# Reshaping an antibody Fv against a DUF503 protein

The target was a bacterial DUF503 domain-containing protein, or possibly one domain of it. The site spanned a set of strands, their neighbouring loops and part of a helix, mixing charged side chains with hydrophobic ones.

Target sequence: MFFTVVEFELGIPGSKTLKDKRKVVLSVITRLKSRYNIAIAEERKDERAERARFYFVTLNSSERELDSTLSKIEDYLSNLPNAVLLSYQRESMLIEEF

Starting Fv, heavy chain (HC) and light chain (LC): VH: EVQLVESGGGLVQPGGSLRLSCAASEIIKSHFFDRWVRQAPGKGLEWVSDIFGNGEALYADSVKGRFSISRDNSKNTMYLQMSDLRAEDTAVYYCARIRYSFNRPTDVWGQGTTVTVSS VL: DIQMTQSPASLSASVGDRVTISCQASQDIKDYVNWYQHKPGRAPKLLIFDTNKLHTGVPSRFSGSGSGTHFTLTISSLQPEDIATYYCLQYYQMLVTFGGGTKVEIK

This is the structural model for those sequences.
Amino acid sequence: MFFTVVEFELGIPGSKTLKDKRKVVLSVITRLKSRYNIAIAEERKDERAERARFYFVTLNSSERELDSTLSKIEDYLSNLPNAVLLSYQRESMLIEEF
Amino acid sequence: EVQLVESGGGLVQPGGSLRLSCAASEIIKSHFFDRWVRQAPGKGLEWVSDIFGNGEALYADSVKGRFSISRDNSKNTMYLQMSDLRAEDTAVYYCARIRYSFNRPTDVWGQGTTVTVSS
Amino acid sequence: DIQMTQSPASLSASVGDRVTISCQASQDIKDYVNWYQHKPGRAPKLLIFDTNKLHTGVPSRFSGSGSGTHFTLTISSLQPEDIATYYCLQYYQMLVTFGGGTKVEIK
Repeated sequence: MFFTVVEFELGIPGSKTLKDKRKVVLSVITRLKSRYNIAIAEERKDERAERARFYFVTLNSSERELDSTLSKIEDYLSNLPNAVLLSYQRESMLIEEF
Repeated sequence: EVQLVESGGGLVQPGGSLRLSCAASEIIKSHFFDRWVRQAPGKGLEWVSDIFGNGEALYADSVKGRFSISRDNSKNTMYLQMSDLRAEDTAVYYCARIRYSFNRPTDVWGQGTTVTVSS
Repeated sequence: DIQMTQSPASLSASVGDRVTISCQASQDIKDYVNWYQHKPGRAPKLLIFDTNKLHTGVPSRFSGSGSGTHFTLTISSLQPEDIATYYCLQYYQMLVTFGGGTKVEIK
């Protein structure tokens, strides 16, 4: 079983309020959850209207499928019409087997 | 490790144009963005422009409308096209490649190229 | 636009001294401050990110603190190779701003 945590950050140049930011954040979270087997959360400490930080986790029995999913998510994020991708970084998570 | 090398600096008259290049040793990835920063003689560092993976750009007010940042991914090179140059644009220009991170940012700079605007 | 005011503009200290550099933001920027070292003839180098996090390869004598509008960079024991100009940078906004710099010299 293959498991990874991804952190990513979006810049939202047109966002002037936390309300503007929240519209973009909810759209991204909703789209990703509807298309991929992930658990995702926004970092709540980041109160900037122009920035949003996220973590998501995913798992797959196939490493190839996991890598494909992570690449598709990065491609989607890098082509957003109303945001720019500032970070997309995989965190290694070790799970010991019995 | 990525290495960045600026070029294209030189002497130019006010109102002139110049294109700076920033060549990278590695391909541009979508989660990196590129930055120009300048330092005028006797002054501190000043942010000039950013370009992101989707091609969007931001500019400092002092250069907006006169400077244009771009990238050529096939050459691993970004550019700063400078037009309507003024004396206050005289500076060493640095390029940087940046990825923000919660724990391990990438922040790599070139050695700089000098632009002198003099009549 | 967010302004970053550094103080002092310059300082001289002896090897082994504790050095503190201040940066004041024109508004609350939480902890979105980076510190850079710029040595003559060299590329700028990231030292501290997010106010207090040490960048890879930076000596442990460097540290950062602060929050909101007031931030500091501290060198616990100044070394000869620390001669440089130090800059704070806010990245709370997409339009980033450097402080004016603090030039550090050895007596």

Numbering runs sequentially along each chain, and residues without an HC or LC label belong to the target. All structures and binding outcomes here were computed, not measured. Each round was built on and compared with the incumbent, the best design so far.

## The CDR3 loops

Round 1 paired HC F102L with LC Y91D, and predicted binding was enhanced. LC Tyr91 had hydrogen-bonded to Arg53 and, through its backbone, to Arg48 and Arg51. The aspartate kept the Arg48 backbone bond and formed salt bridges with Arg48 and Arg51, a natural use for a carboxylate. HC Phe102 had lain against Glu7, Arg53 and Tyr55, whereas leucine touched only Glu7. Charge pairing was a plausible source of the gain, but neither swap was tested alone. Both were carried forward.

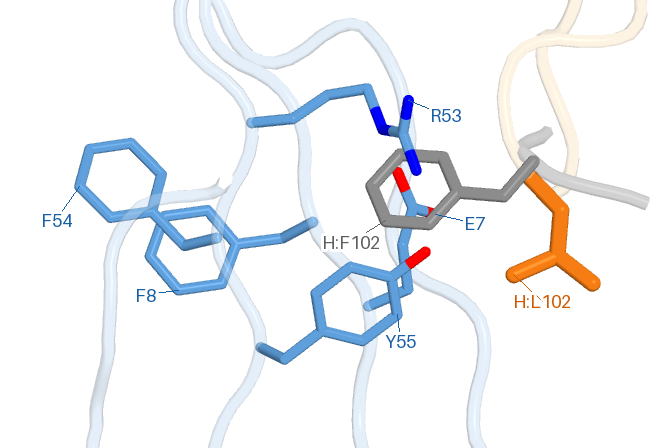
HC F102L near Glu7, Arg53 and Tyr55, with the old side chain gray, the new one orange and target residues blue. Here and below, any dashes link polar atoms that lie close in one sampled model; the description keeps to bonds found in a majority of the models.

In round 2, HC S101L brought a decrease in predicted binding. Serine and leucine both rested against Gln89, so the contacts gave no clear reason. Perhaps a small hydroxyl suited that polar neighbour better than a branched hydrocarbon.

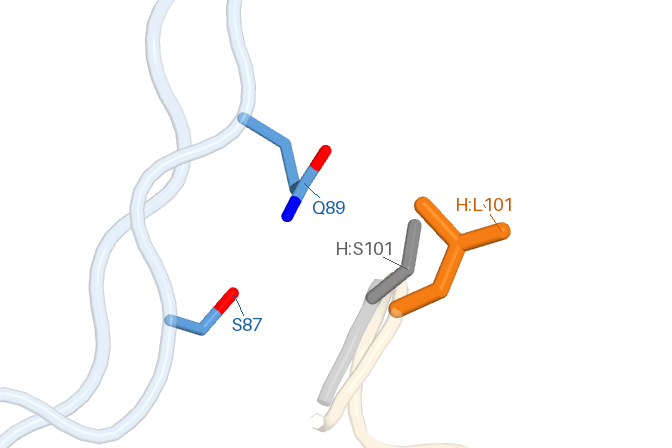
HC S101L beside Ser87 and Gln89.

## The CDR1 loops

Round 3 put HC S30G and LC K30T on the incumbent and gave a far weaker predicted binder. HC Ser30 had hydrogen-bonded to Glu74, and LC Lys30 had packed against Glu47; their replacements only grazed those residues. HC His31 picked up a bond to Glu74 and HC Arg104 a salt bridge to Glu91, evidently without compensating. Either swap, or both, could have been responsible.

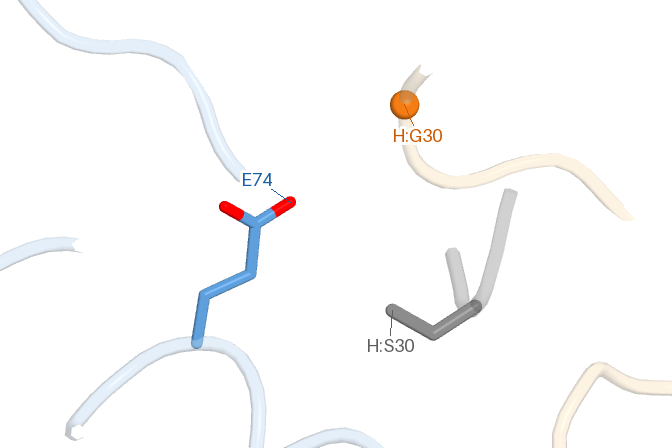
HC S30G near Glu74, with the old binder laid onto the new pose.

## HC CDR2

With HC N54A in round 4, modelled binding was greatly diminished. The asparagine had hydrogen-bonded to the backbone of Leu80 and Ala83, while alanine merely brushed Ser78 and Asn79. The bond from HC Ser30 to Glu74 also went. Exposed backbone offers polar partners, so a purely nonpolar side chain was probably a poor match.

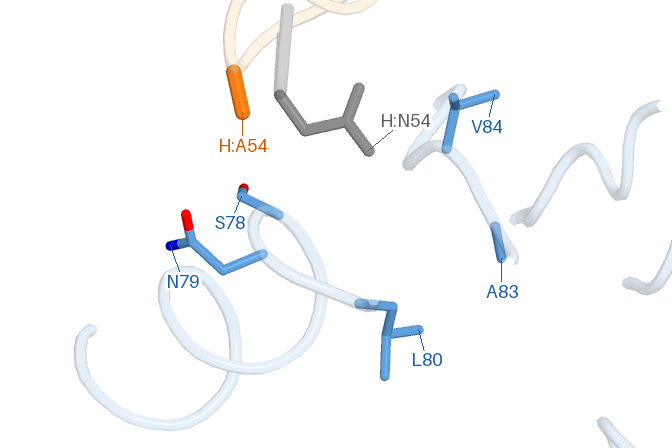
HC N54A near Ser78, Asn79, Leu80 and Ala83.

For HC L58M in round 5, the predicted change was a large decrease. Leucine had only skimmed Pro13, and methionine held no lasting target contact. So small a difference did not account for so large a drop.

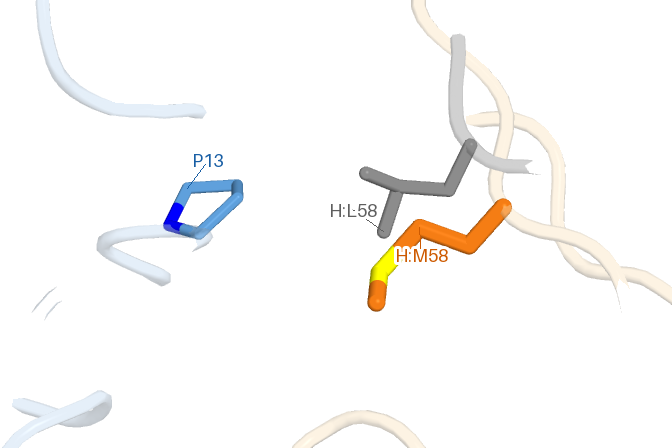
HC L58M near Pro13.

## LC CDR3 at the charged loop

Round 6 made LC Y92G, and the variant was predicted to bind far more weakly than the incumbent. The tyrosine had packed against Arg48, which glycine scarcely reached. An aromatic ring offers a broad surface to an arginine, and losing it, perhaps along with some loop rigidity, was the likely cost.

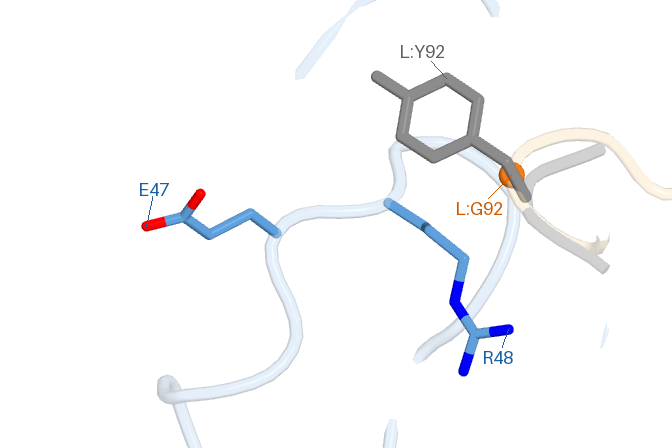
LC Y92G beside Glu47 and Arg48.

## Around Val84 and the helix

Round 7 introduced HC E56I, and predicted binding was enhanced. Glutamate and isoleucine both packed on Val84, so the partner stayed the same while the chemistry changed. Presumably a branched hydrocarbon suited the valine better than a carboxylate, which is costly to shield from water. This swap joined the incumbent.

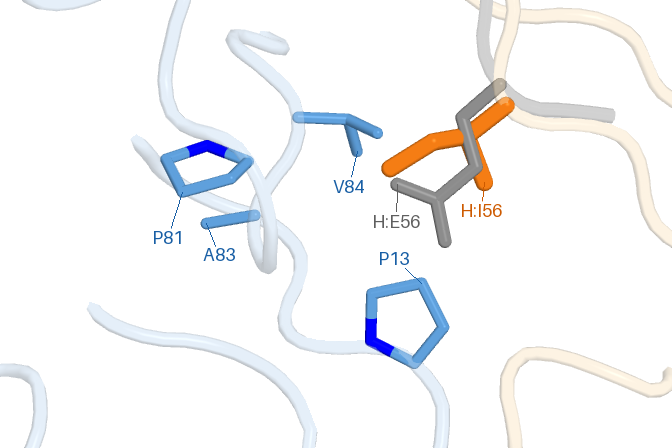
HC E56I near Pro13, Pro81, Ala83 and Val84.

HC S30P, in round 8, produced a decrease in computed binding. In this incumbent the serine hydrogen-bonded to both Glu74 and Ser78, whereas proline simply leaned on Glu74. The polar helix surface seemed to favor a hydroxyl, though the distant salt bridge from LC Asp91 to Arg51 was lost as well.

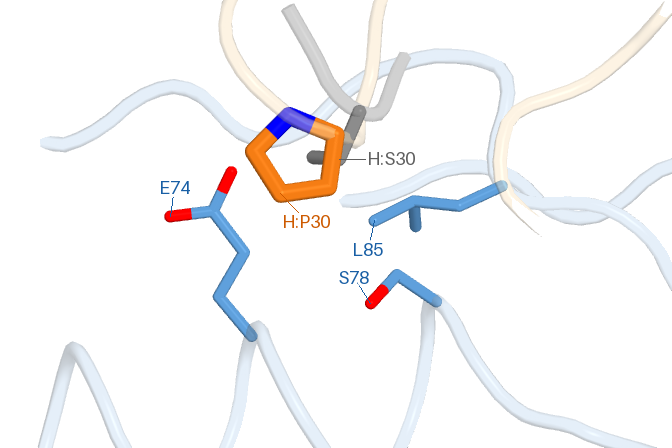
HC S30P near Glu74, Ser78 and Leu85.

## HC CDR2 and CDR3 together

Round 9 combined HC G53Q with HC N103K, yielding a weaker predicted binder. HC position 53 stayed clear of the target before and after. HC Asn103 had packed against Arg53, and lysine gave up that contact, possibly through charge repulsion. HC Ser30 also lost its helix bonds, and the two swaps' effects could not be separated.

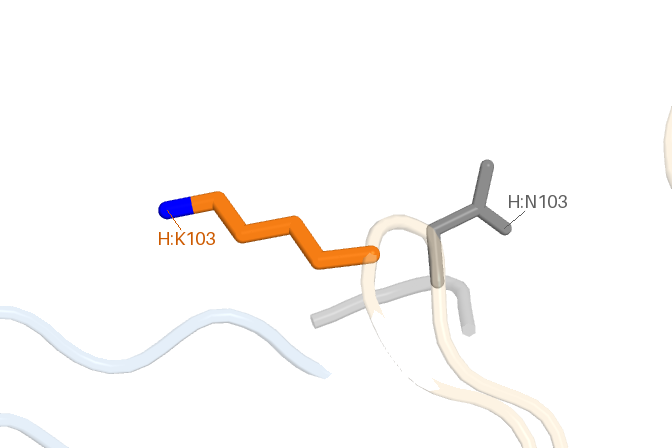
HC N103K, with the old binder laid onto the new pose and no target residue close enough to draw.

With HC N54F and HC Y100M in round 10, predicted binding was sharply diminished. Phenylalanine traded the asparagine's hydrogen bonds for packing on Ser78. HC Tyr100 had packed on Arg51 and Leu86 and paired backbone to backbone with Leu86; methionine retained only its backbone bond to Ser87. HC Ser30 again let go of the helix. Both swaps removed contacts, so either could have driven the drop.

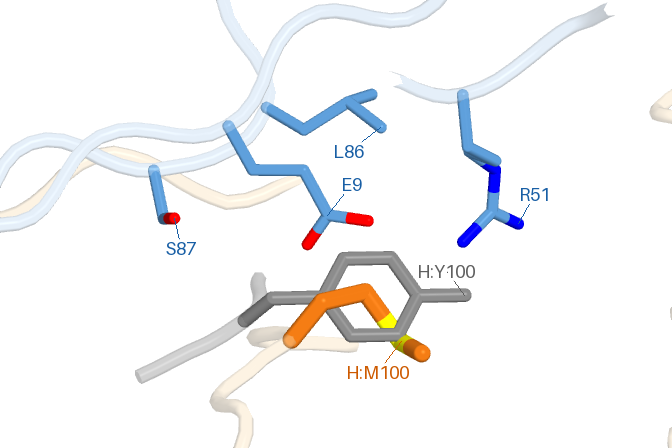
HC Y100M near Glu9, Arg51, Leu86 and Ser87.

## The edges of the site

For HC L58F in round 11, the computed change was a steep decrease. The ring packed on Pro13, which leucine had hardly touched, yet the extra contact brought no benefit. As with methionine, the contacts did not explain the result; leucine's shape may have mattered within the Fv itself.

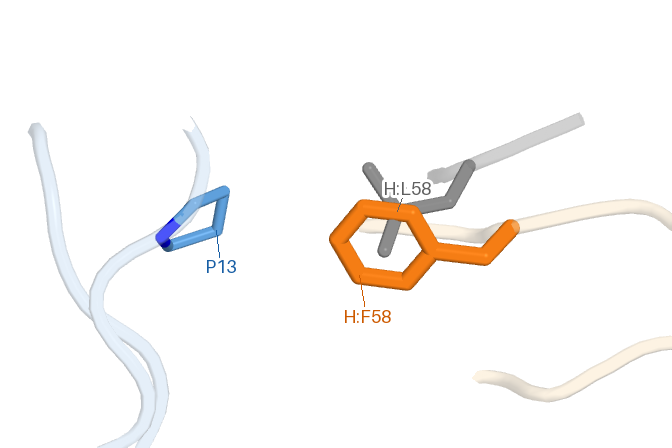
HC L58F beside Pro13.

Round 12 added HC S30I and HC L102T to the incumbent, and the variant was expected to bind more weakly. Isoleucine packed on Glu74 and Ser78 where serine had hydrogen-bonded, and threonine touched Arg53 where leucine had touched Glu7. The bridge from LC Asp91 to Arg51 also disappeared. This fitted a preference for a hydroxyl at HC position 30, without isolating it.

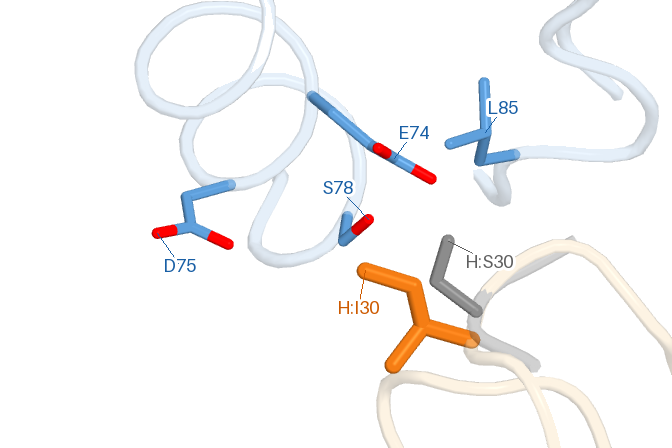
HC S30I near Glu74, Asp75, Ser78 and Leu85.

## The loops on either side of Val84

Round 13 tried HC N54Y, and modelled binding was greatly diminished. Tyrosine lost the bonds to Leu80 and Ala83 and found no stable contact of its own. HC Ser30 came off the helix and HC Phe33 off Leu86, suggesting that the ring was too bulky and disturbed its neighbours.

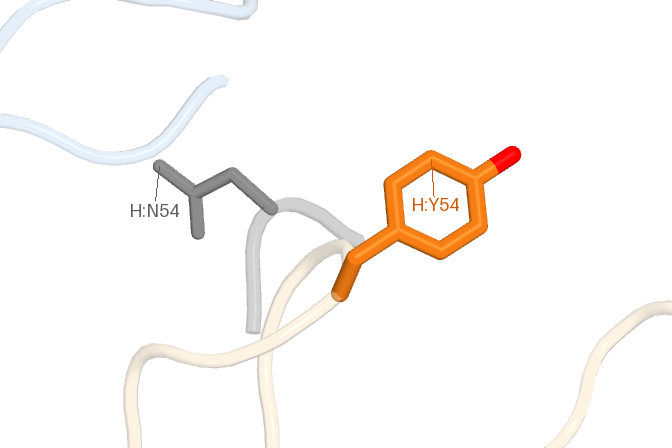
HC N54Y, with the old binder laid onto the new pose and no target residue near enough to draw.

LC M94K, in round 14, caused a large decrease in predicted binding. Methionine had nestled against Gly11, Ile12, Pro13 and Glu50, with a backbone bond to Glu50. The lysine variant could not be placed reliably, so its contacts were uncertain. A charge was probably unwelcome in this largely nonpolar niche.

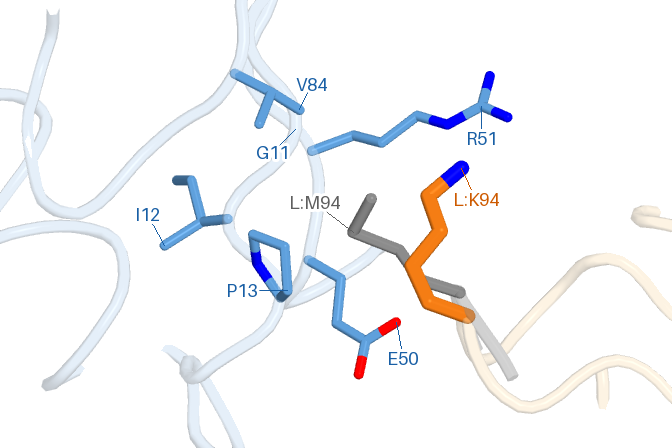
LC M94K near Gly11, Ile12, Pro13 and Glu50.

Round 15 made HC N54S, which was predicted to be neither appreciably stronger nor weaker than the incumbent. Serine lost the bonds to Leu80 and Ala83 and only brushed Ser78 and Val84. Those bonds were therefore apparently dispensable, and could not alone explain the alanine result. A small polar side chain was the simplest preference fitting every variant here. The incumbent kept its asparagine.

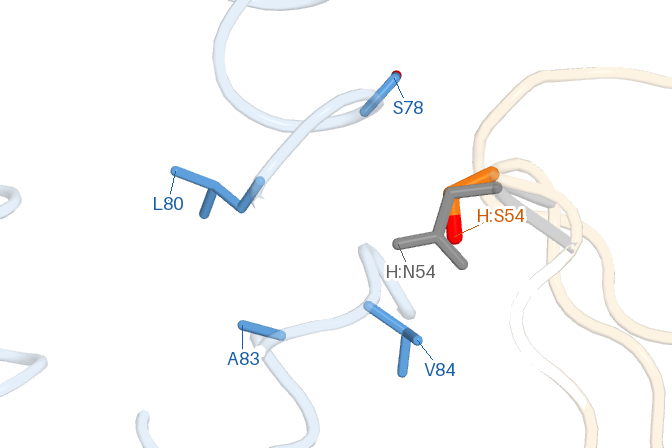
HC N54S near Ser78, Leu80, Ala83 and Val84.

## What the target favored

The best design was the one from round 7, carrying HC E56I, HC F102L and LC Y91D. It was predicted to bind far better than the starting Fv, with a confidently modelled interface.

Final sequence: VH: EVQLVESGGGLVQPGGSLRLSCAASEIIKSHFFDRWVRQAPGKGLEWVSDIFGNGIALYADSVKGRFSISRDNSKNTMYLQMSDLRAEDTAVYYCARIRYSLNRPTDVWGQGTTVTVSS VL: DIQMTQSPASLSASVGDRVTISCQASQDIKDYVNWYQHKPGRAPKLLIFDTNKLHTGVPSRFSGSGSGTHFTLTISSLQPEDIATYYCLQDYQMLVTFGGGTKVEIK

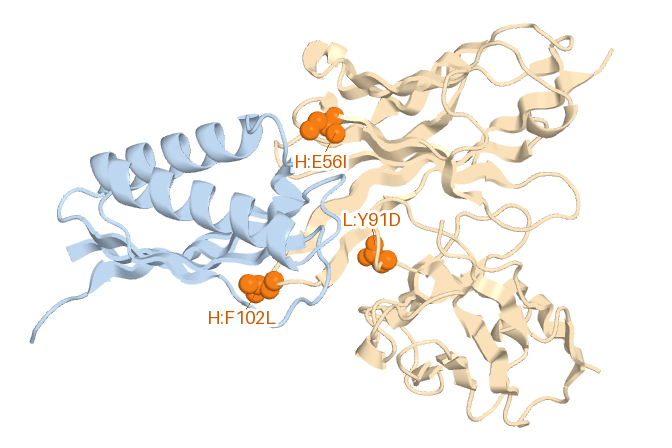
The final complex, with the target pale blue, the binder pale orange and the side chains that differ from the start as orange spheres.

Along the strands, the predictions favored hydrophobic cover: HC Ile56 on Val84, beside HC Phe52, HC Phe33 and HC Tyr100 on Leu86, although those aromatics were never varied alone. At the charged loop they favored a ring at LC position 92 against Arg48 and, as part of a pair with HC Leu102, a carboxylate at LC position 91 bridging Arg48 and Arg51. LC Met94 suited the niche by Pro13.

Small polar side chains were preferred at HC position 30 facing Glu74 and Ser78, at HC position 101 by Gln89, and at HC position 54, where asparagine or serine served. The predictions argued against alanine or aromatics at HC position 54, glycine at LC position 92, lysine at LC position 94, and methionine or phenylalanine in place of HC Leu58, however slight its contact appeared.